# Mutating a minibinder against a bacterial single-stranded DNA-binding protein

The target was a bacterial single-stranded DNA-binding protein.

Target sequence: MLNKVIIMGRITADPELKKTASDKELTSFSVAVDQPPRNGEKKADFFRCTAWGNTAGFISKYFKKGAMILLEGSMHNDDYTDDKGVKHDGMTMTVTSASFTGERKEDASSEV

Starting minibinder: GRIRIRARAIPRRPFRLIRRIVRRTAREAGLPEQIERAFDEAVRRVPYRDDGMVIIIEDDDDQ

Co-folded model of the target and the binder:
Amino acid sequence: MLNKVIIMGRITADPELKKTASDKELTSFSVAVDQPPRNGEKKADFFRCTAWGNTAGFISKYFKKGAMILLEGSMHNDDYTDDKGVKHDGMTMTVTSASFTGERKEDASSEV
Amino acid sequence: GRIRIRARAIPRRPFRLIRRIVRRTAREAGLPEQIERAFDEAVRRVPYRDDGMVIIIEDDDDQ
Repeated sequence: MLNKVIIMGRITADPELKKTASDKELTSFSVAVDQPPRNGEKKADFFRCTAWGNTAGFISKYFKKGAMILLEGSMHNDDYTDDKGVKHDGMTMTVTSASFTGERKEDASSEV
Repeated sequence: GRIRIRARAIPRRPFRLIRRIVRRTAREAGLPEQIERAFDEAVRRVPYRDDGMVIIIEDDDDQ
């Protein structure tokens, strides 16, 4: 019933806008989310994300590898069958909204 | 089921946008007090980090 995921993290590769055979737009990309350090070790979780339509266009146009992005969506099974007929179960976030994460400190700010 | 919010870190920016999303989710689910309380508790438990966040709001399937 309730299935809401909100992720803020860094895009791991430039999102590419693609079209399906039925001319629908999508983009698939991964987002890295750093975990709090644990015994001085740094780790990241990776989330596979897919966006459709206008959201896909927005993401692919304005976000590049390394960009921080805020995503809202839900987690779904990402079932598919490969060329050999083997089914694969996976988890993918279906993105319903993407946003810029906010302002950065201005490095060249001139306060007098 | 019961509502569970899992969070690891809460950024200072864009905190207002995130809170708005959580409140909208709570209103749509019909559980505003339960979800908002869980979010407030998560905000108190987790460190401030501007380099990442995961918030998962879900029904608890244990029961």

All structures and binding effects described here were predicted by computation, not measured.

## The binder's second strand and the loop before it

Step 1 introduced R8I, R49Y and D50Y into the starting design, which served as the first reference, and computed binding fell steeply. In the reference, binder Arg8 formed a salt bridge with target Asp45, Arg49 rested on target Pro36, and Asp50 only grazed the target. The variant could not be placed reliably. Isoleucine cannot keep a salt bridge, which may have mattered, but the three mutations could not be judged separately.

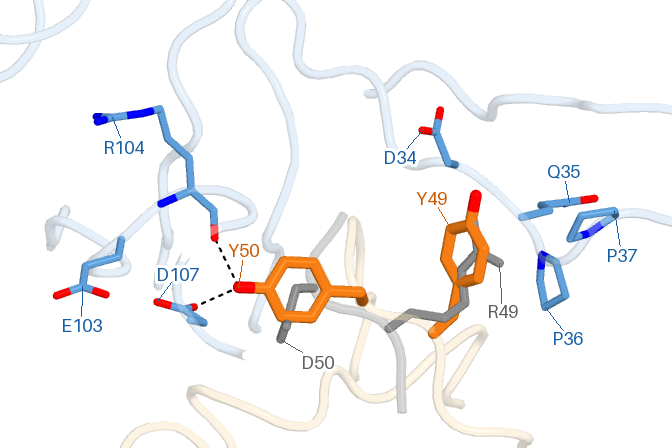
R49Y and D50Y near target Asp34 to Pro37 and Arg104, with old side chains in gray, new ones in orange and target residues in blue. The close-ups each come from a single predicted structure, whose polar contacts are dashed; only those that persist from model to model count as bonds in the text.

Step 2 combined D50W, I56F and I57L and ranked far worse. Binder Ile56 and Ile57 belonged to the second strand, which paired with a target strand. Ile56 lay against target Val5, while Ile57 touched Leu2 and Lys4 and shared a backbone hydrogen bond with Lys4. No dependable binding mode emerged. Reshaping two neighbouring strand residues may have spoiled their fit, although the bulky loop tryptophan was also a suspect.

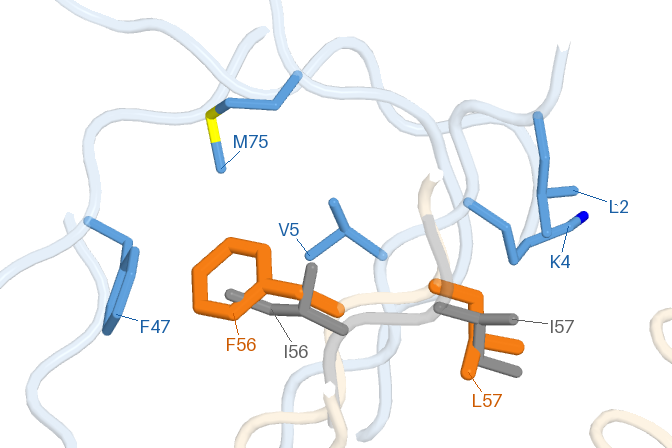
I56F and I57L beside target Leu2, Lys4, Val5 and Phe47.

With I35V, G52I and I55E, step 3 gave a design much less likely to bind, by the model. Binder Ile35, in the second helix, and Gly52, in the loop, had hardly reached the target, whereas Ile55 made a backbone hydrogen bond with target Ile6. The variant's position was uncertain. Glutamate can make the same backbone bond but favors strands less than isoleucine does, and replacing glycine restricts how a loop can turn. Either could have disturbed the pairing.

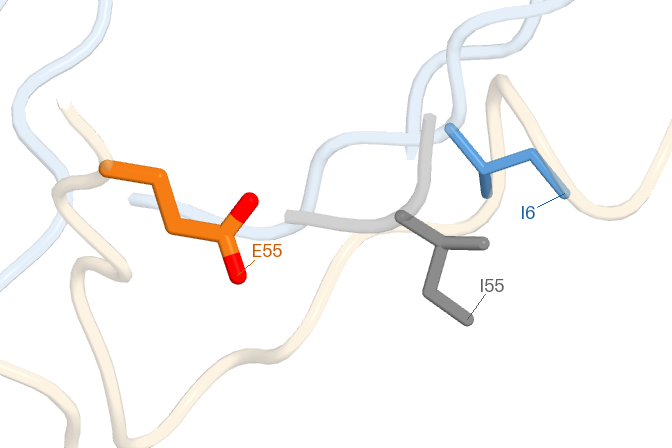
I55E next to target Ile6, with the variant laid onto the reference's pose.

Step 4 tried I21V, R49K and G52R, and computed binding again dropped sharply. Binder Ile21, on the first helix, had leaned on target Ile6 and Glu72. Valine shortened that side chain, lysine kept the charge at position 49, and arginine put bulk where glycine had skimmed target Met8 and Val33. With no trustworthy complex to inspect, the cause stayed open, though this was another loss involving Gly52.

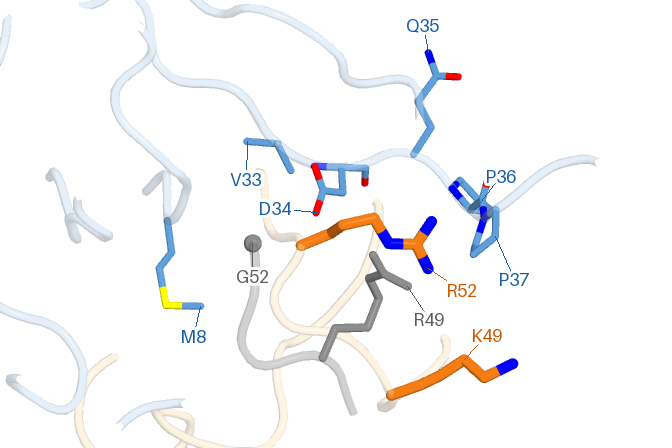
G52R and R49K near target Met8, Val33 and Asp34 to Pro37.

The mutations of step 5, R49K, D50M and V54Q, ranked far below the reference. Binder Val54 had sat against target Ile7, Val33 and Phe47, an entirely hydrophobic group. The model found no convincing placement for the variant. A glutamine amide would find few hydrogen-bond partners among those side chains, making V54Q a plausible cause, though the two loop mutations may have contributed.

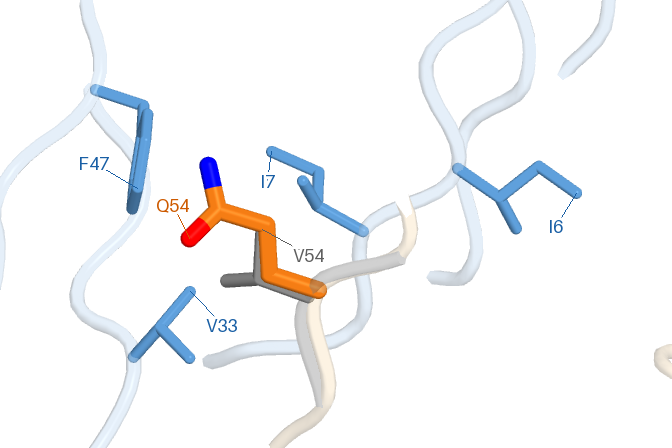
V54Q with target Ile6, Ile7, Val33 and Phe47.

Step 6 made D59H alone and left computed binding about level. Near the end of the second strand, binder Asp59 had hydrogen-bonded to the backbone of target Leu2. Histidine made a backbone-to-backbone bond with Leu2 and lay against it, while binder Ala29 lost its contact with that residue. The acidic side chain therefore seemed dispensable, but Asp59 stayed in the reference.

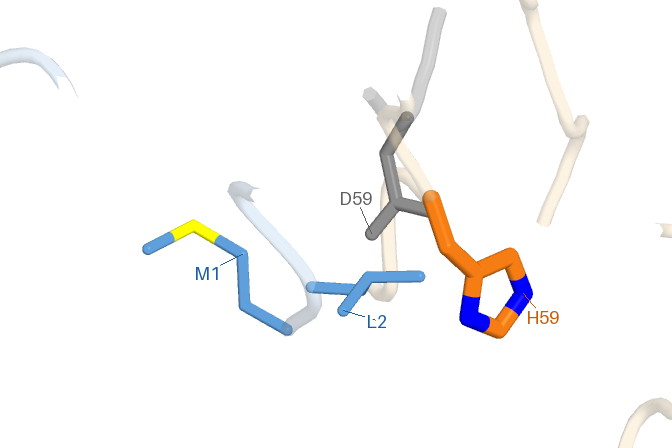
D59H beside target Met1 and Leu2.

In step 7, M53F, I55F and D59E made binding far less likely, by the model. Binder Met53 had stretched across target Ile6, Ile7 and Met8 and formed a backbone hydrogen bond with Met8, close to the bond made by Ile55. The variant had no well-defined position on the target. Two rigid rings may have fitted poorly where methionine and isoleucine had been, although neither was tested alone.

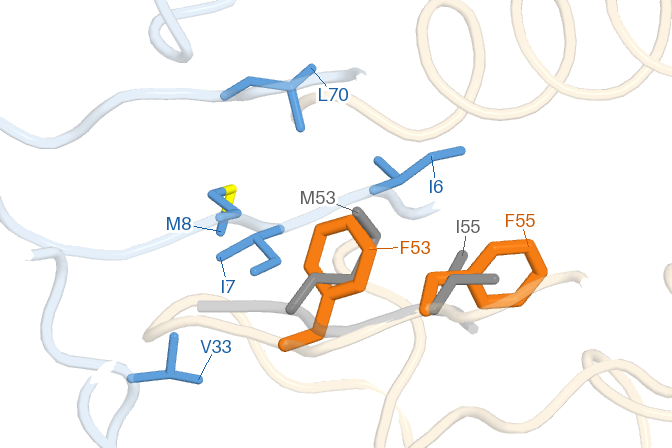
M53F and I55F among target Ile6, Ile7, Met8, Val33 and Leu70.

Step 8 brought in D50V, V54E and E58F and ranked worse. Binder Asp50 and Glu58 had made only glancing contacts, so Val54 was the one well-engaged residue replaced. No reliable complex was predicted. Burying a carboxylate against target Ile7 and Phe47 would be costly, a reading consistent with step 5, although both steps also changed Asp50.

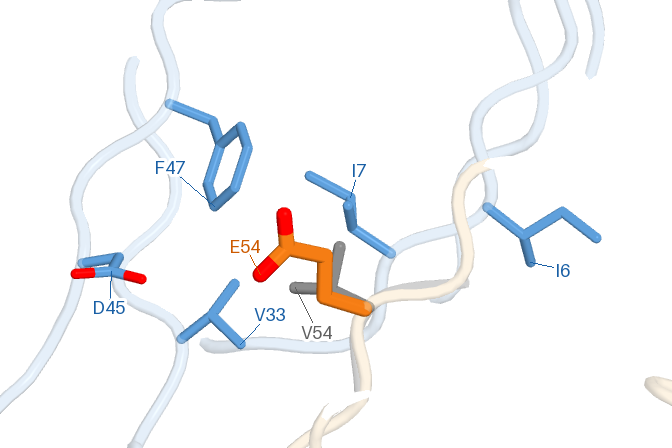
V54E with target Ile6, Ile7, Val33, Asp45 and Phe47.

## The target's loops and the edges of the paired strands

Step 9 made R49Y by itself, and computed binding went up. Where binder Arg49 had touched only target Pro36, tyrosine lay along Asp34, Gln35, Pro36 and Pro37 and hydrogen-bonded to the backbone of Gln35. Aromatic rings stack well on prolines, which probably explained much of the gain. Binder Ala9 also reached Pro36 and Asp59 reached Met1. An unfavorable approach of binder Asp51 to target Asp34 disappeared, although another appeared between binder Arg8 and target Arg38.

This variant became the reference. It also suggested that the loss in step 1 had come from R8I, D50Y or the combination, since the tyrosine at 49 helped on its own.

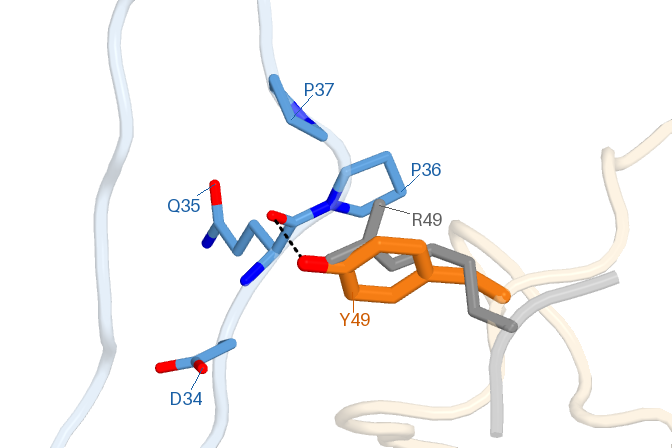
R49Y along target Asp34, Gln35, Pro36 and Pro37.

Step 10 added R13F, V54L and D59P and ranked about the same as the new reference. Binder Arg13 had only brushed target Met8, whereas phenylalanine lay on Gly102 and Glu103. Leu54 kept target Phe47 but lost Ile7 and Val33, and Pro59 touched Leu2 without the former hydrogen bond or the Met1 contact. Gains and losses may have cancelled. Unlike the variants with polar residues at 54, this one held its place, but it was not carried forward.

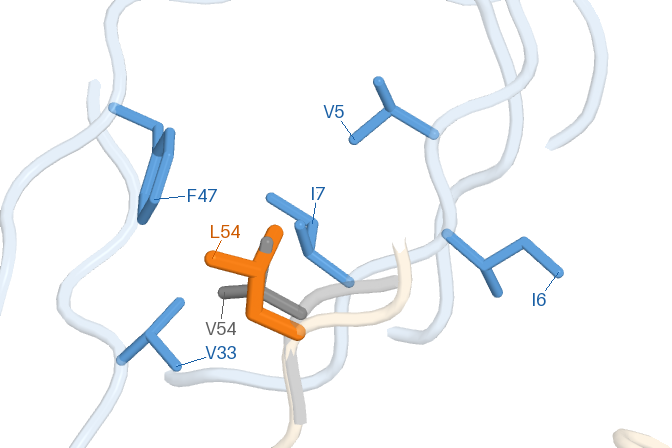
V54L with target Val5, Ile6, Ile7, Val33 and Phe47.

Step 11 isolated R13F, and the design was about as likely to bind as the reference, by the model. The ring spread over target Thr101, Gly102 and Glu103, and binder Ile21 gained a contact with Leu70. Meanwhile binder Arg8 lost touch with Gln35, and Asp59 with Met1. New contacts at one site thus brought no net benefit, and the reference was unchanged.

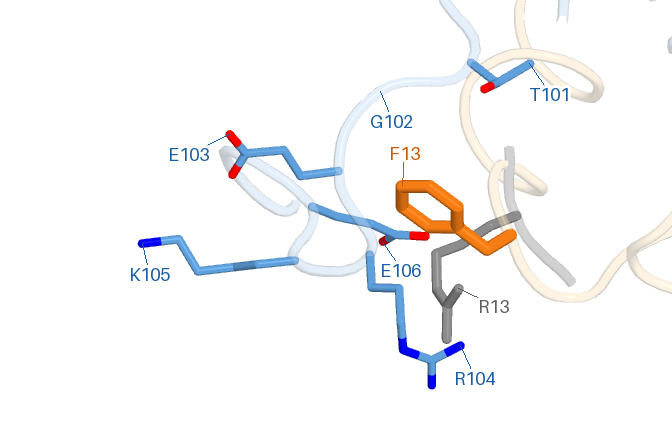
R13F beside the target stretch from Thr101 to Glu106.

## The binder's first helix and the target's sheet

For step 12, the mutations were I3Q, R13L and A29R, and the result ranked far worse. Binder Ala29, on the first helix, had nestled against target Leu2, which Ile3 on the first strand just reached. The variant could not be positioned with any certainty. A long, charged arginine may have crowded the space by Leu2, or glutamine may have weakened the binder's own hydrophobic packing.

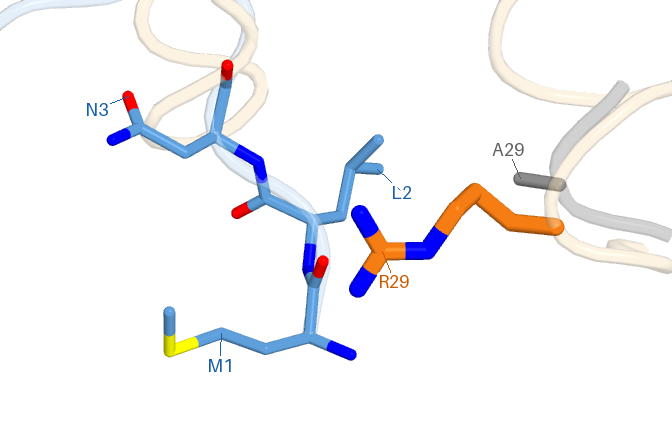
A29R near target Met1, Leu2 and Asn3, with the variant laid onto the reference's pose.

Step 13 combined I3A, I18L and I55T, and computed binding went far down. Binder Ile18 had rested on target Leu70, and Ile55 supplied the backbone bond to Ile6. Again there was no credible complex. Threonine suits strands, so strand preference alone would not explain the losses involving position 55. Isoleucine's size and hydrophobic shape may have mattered, but every replacement there had come with other mutations.

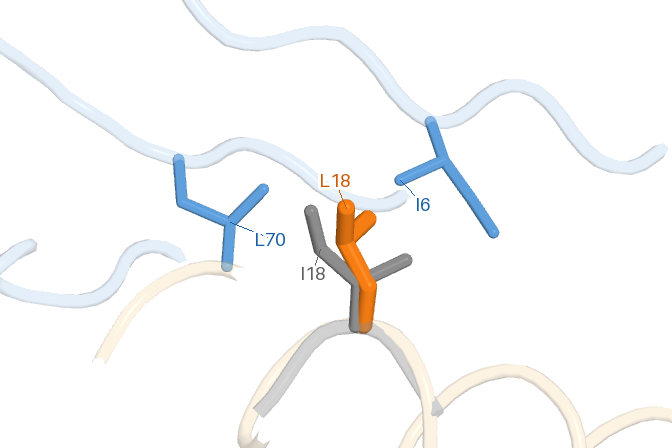
I18L next to target Ile6 and Leu70.

Step 14 introduced P14L, L17R and R44A, and the design was more likely to bind, by the model. Binder Leu14 touched target Thr101, as proline had. Arg17 kept the old leucine's contact with Leu70 and added a hydrogen bond to the backbone of Phe100, showing how arginine can pack with its stem and bond with its tip. Position 44, on the second helix, had no lasting target contact before or after. Binder Arg8 also no longer sat close to target Arg38. The new hydrogen bond was an attractive explanation, but no variant isolated it, and all three mutations entered the reference.

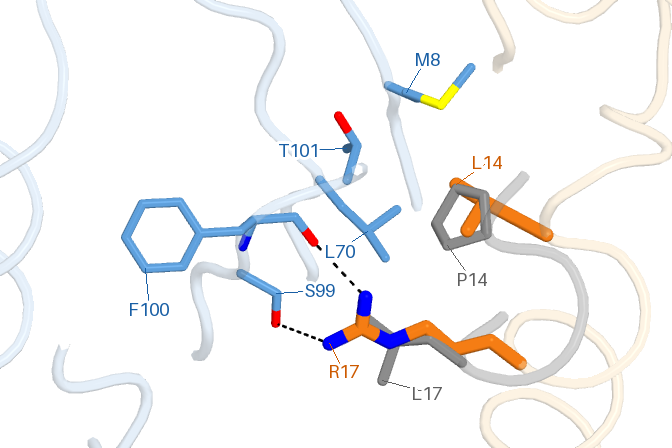
L17R and P14L near target Met8, Leu70, Ser99, Phe100 and Thr101.

In step 15, the single mutation I57Q sent computed binding sharply down. Binder Ile57 had covered target Leu2 and Lys4 while bonding to the Lys4 backbone, and with glutamine the model lost any dependable placement. Here the effect belonged to one residue. Since the leucine-containing variant of step 2 had also fared badly, the site may need isoleucine's strand-favoring branched shape as well as its hydrophobicity.

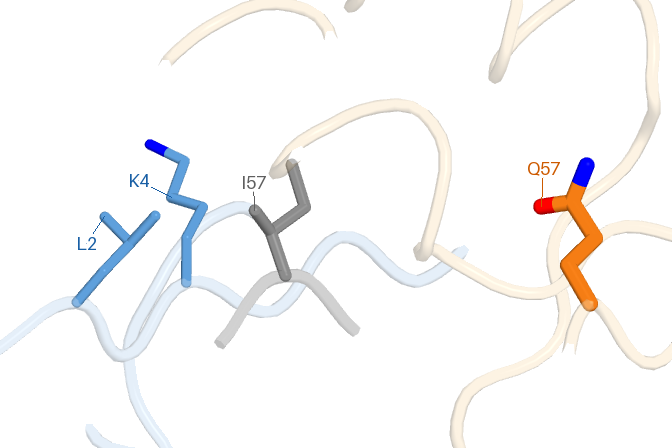
I57Q beside target Leu2 and Lys4, with the variant laid onto the reference's pose.

Step 16 made I21R, Y49R and D51S and ranked far worse. Binder Arg21 gained a salt bridge with target Glu72 and a hydrogen bond to Ser99, but gave up isoleucine's contact with Ile6. Arg49 retained only Pro36 from the tyrosine's broad footprint, Ser51 touched Asp34, and binder Arg17 left Leu70. The new polar bonds apparently failed to repay the lost packing, part of which came from undoing step 9.

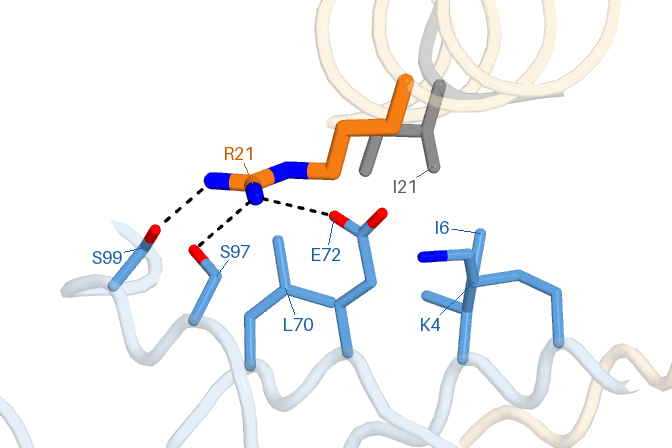
I21R among target Lys4, Ile6, Leu70, Glu72 and Ser99.

## The loops around the target's sheet

Step 17 applied I5V, R13F and D59P, and computed binding rose. Binder Phe13 traded arginine's hydrogen bond to the Thr101 backbone for packing against target Met8, Thr101 and Arg104. Pro59, which lacks a backbone NH, gave up the bonds to Leu2 and rested on Met1, while binder Ile3 settled against Leu2. Position 5 stayed off the interface.

All three mutations passed into the reference. R13F and D59P had appeared earlier without a net gain, so the improvement may have depended on I5V, on keeping Val54, or on the mutations inherited from step 14.

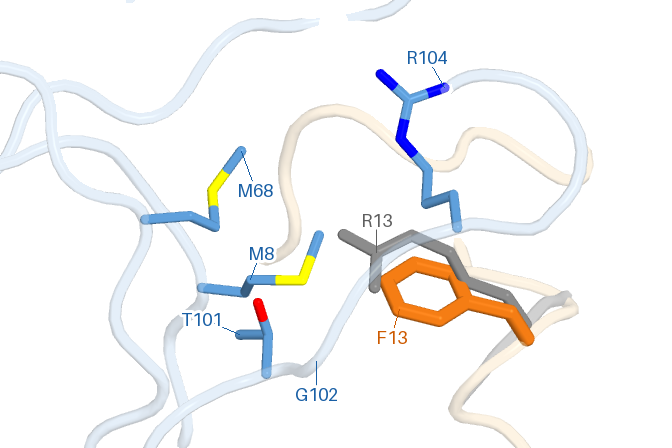
R13F near target Met8, Met68, Thr101, Gly102 and Arg104.

Step 18 tested I3V, Y49E and P59D, giving a design less likely to bind, by the model. Binder Val3 still touched target Leu2, and Asp59 restored the hydrogen bonds to it. Glu49, however, scarcely reached Pro36, and binder Ala9 and Pro47 lost that proline too. Binder Phe13 left Met8, and Asp51 again sat near the like-charged target Asp34. Removal of the tyrosine was the likeliest cause, in agreement with step 9, and the reference was kept.

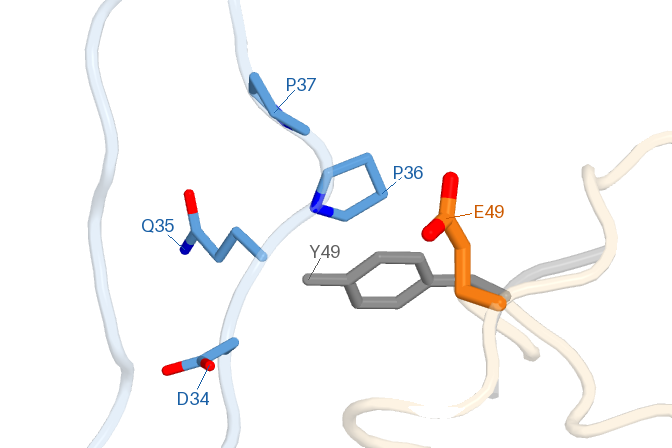
Y49E beside target Asp34, Gln35, Pro36 and Pro37.

## The whole interface

The best design was the one from step 17, carrying I5V, R13F, P14L, L17R, R44A, R49Y and D59P. It ranked far better than the start, and its interface was predicted with confidence.

Final minibinder: GRIRVRARAIPRFLFRRIRRIVRRTAREAGLPEQIERAFDEAVARVPYYDDGMVIIIEPDDDQ

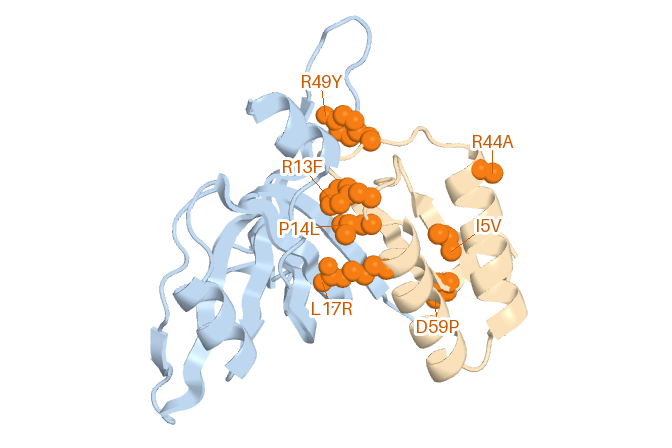
The final complex, with the target in pale blue, the binder in pale orange and side chains that differ from the start as orange spheres.

The predictions favored, first, a binder strand paired with the target from Lys4 to Met8, through backbone hydrogen bonds from binder Met53, Ile55 and Ile57. Its side chains were best left hydrophobic: isoleucine at 57, valine or perhaps leucine at 54 against target Phe47, and the original residues at 53, 55 and 56. Position 59 was more tolerant.

They also favored tyrosine at binder position 49, lying along target Asp34 to Pro37, the only mutation that improved computed binding on its own. Across the target's sheet and the loop beyond it, the preferred binder had Ile21 on Ile6, Phe13 and Leu14 on Met8 and Thr101, and Arg17 bonded to the Phe100 backbone, though these were supported only in combination. Salt bridges joined binder Arg8, Arg24 and Asp51 to target Asp45, Glu72 and Arg104, respectively.

The predictions argued against polar residues at 57 and probably 54, against giving up the ring at 49, and against trading hydrophobic packing for extra charged contacts. Replacing binder Asp50 or Gly52 also called for caution, since every variant that did so ranked worse, although neither was ever changed alone.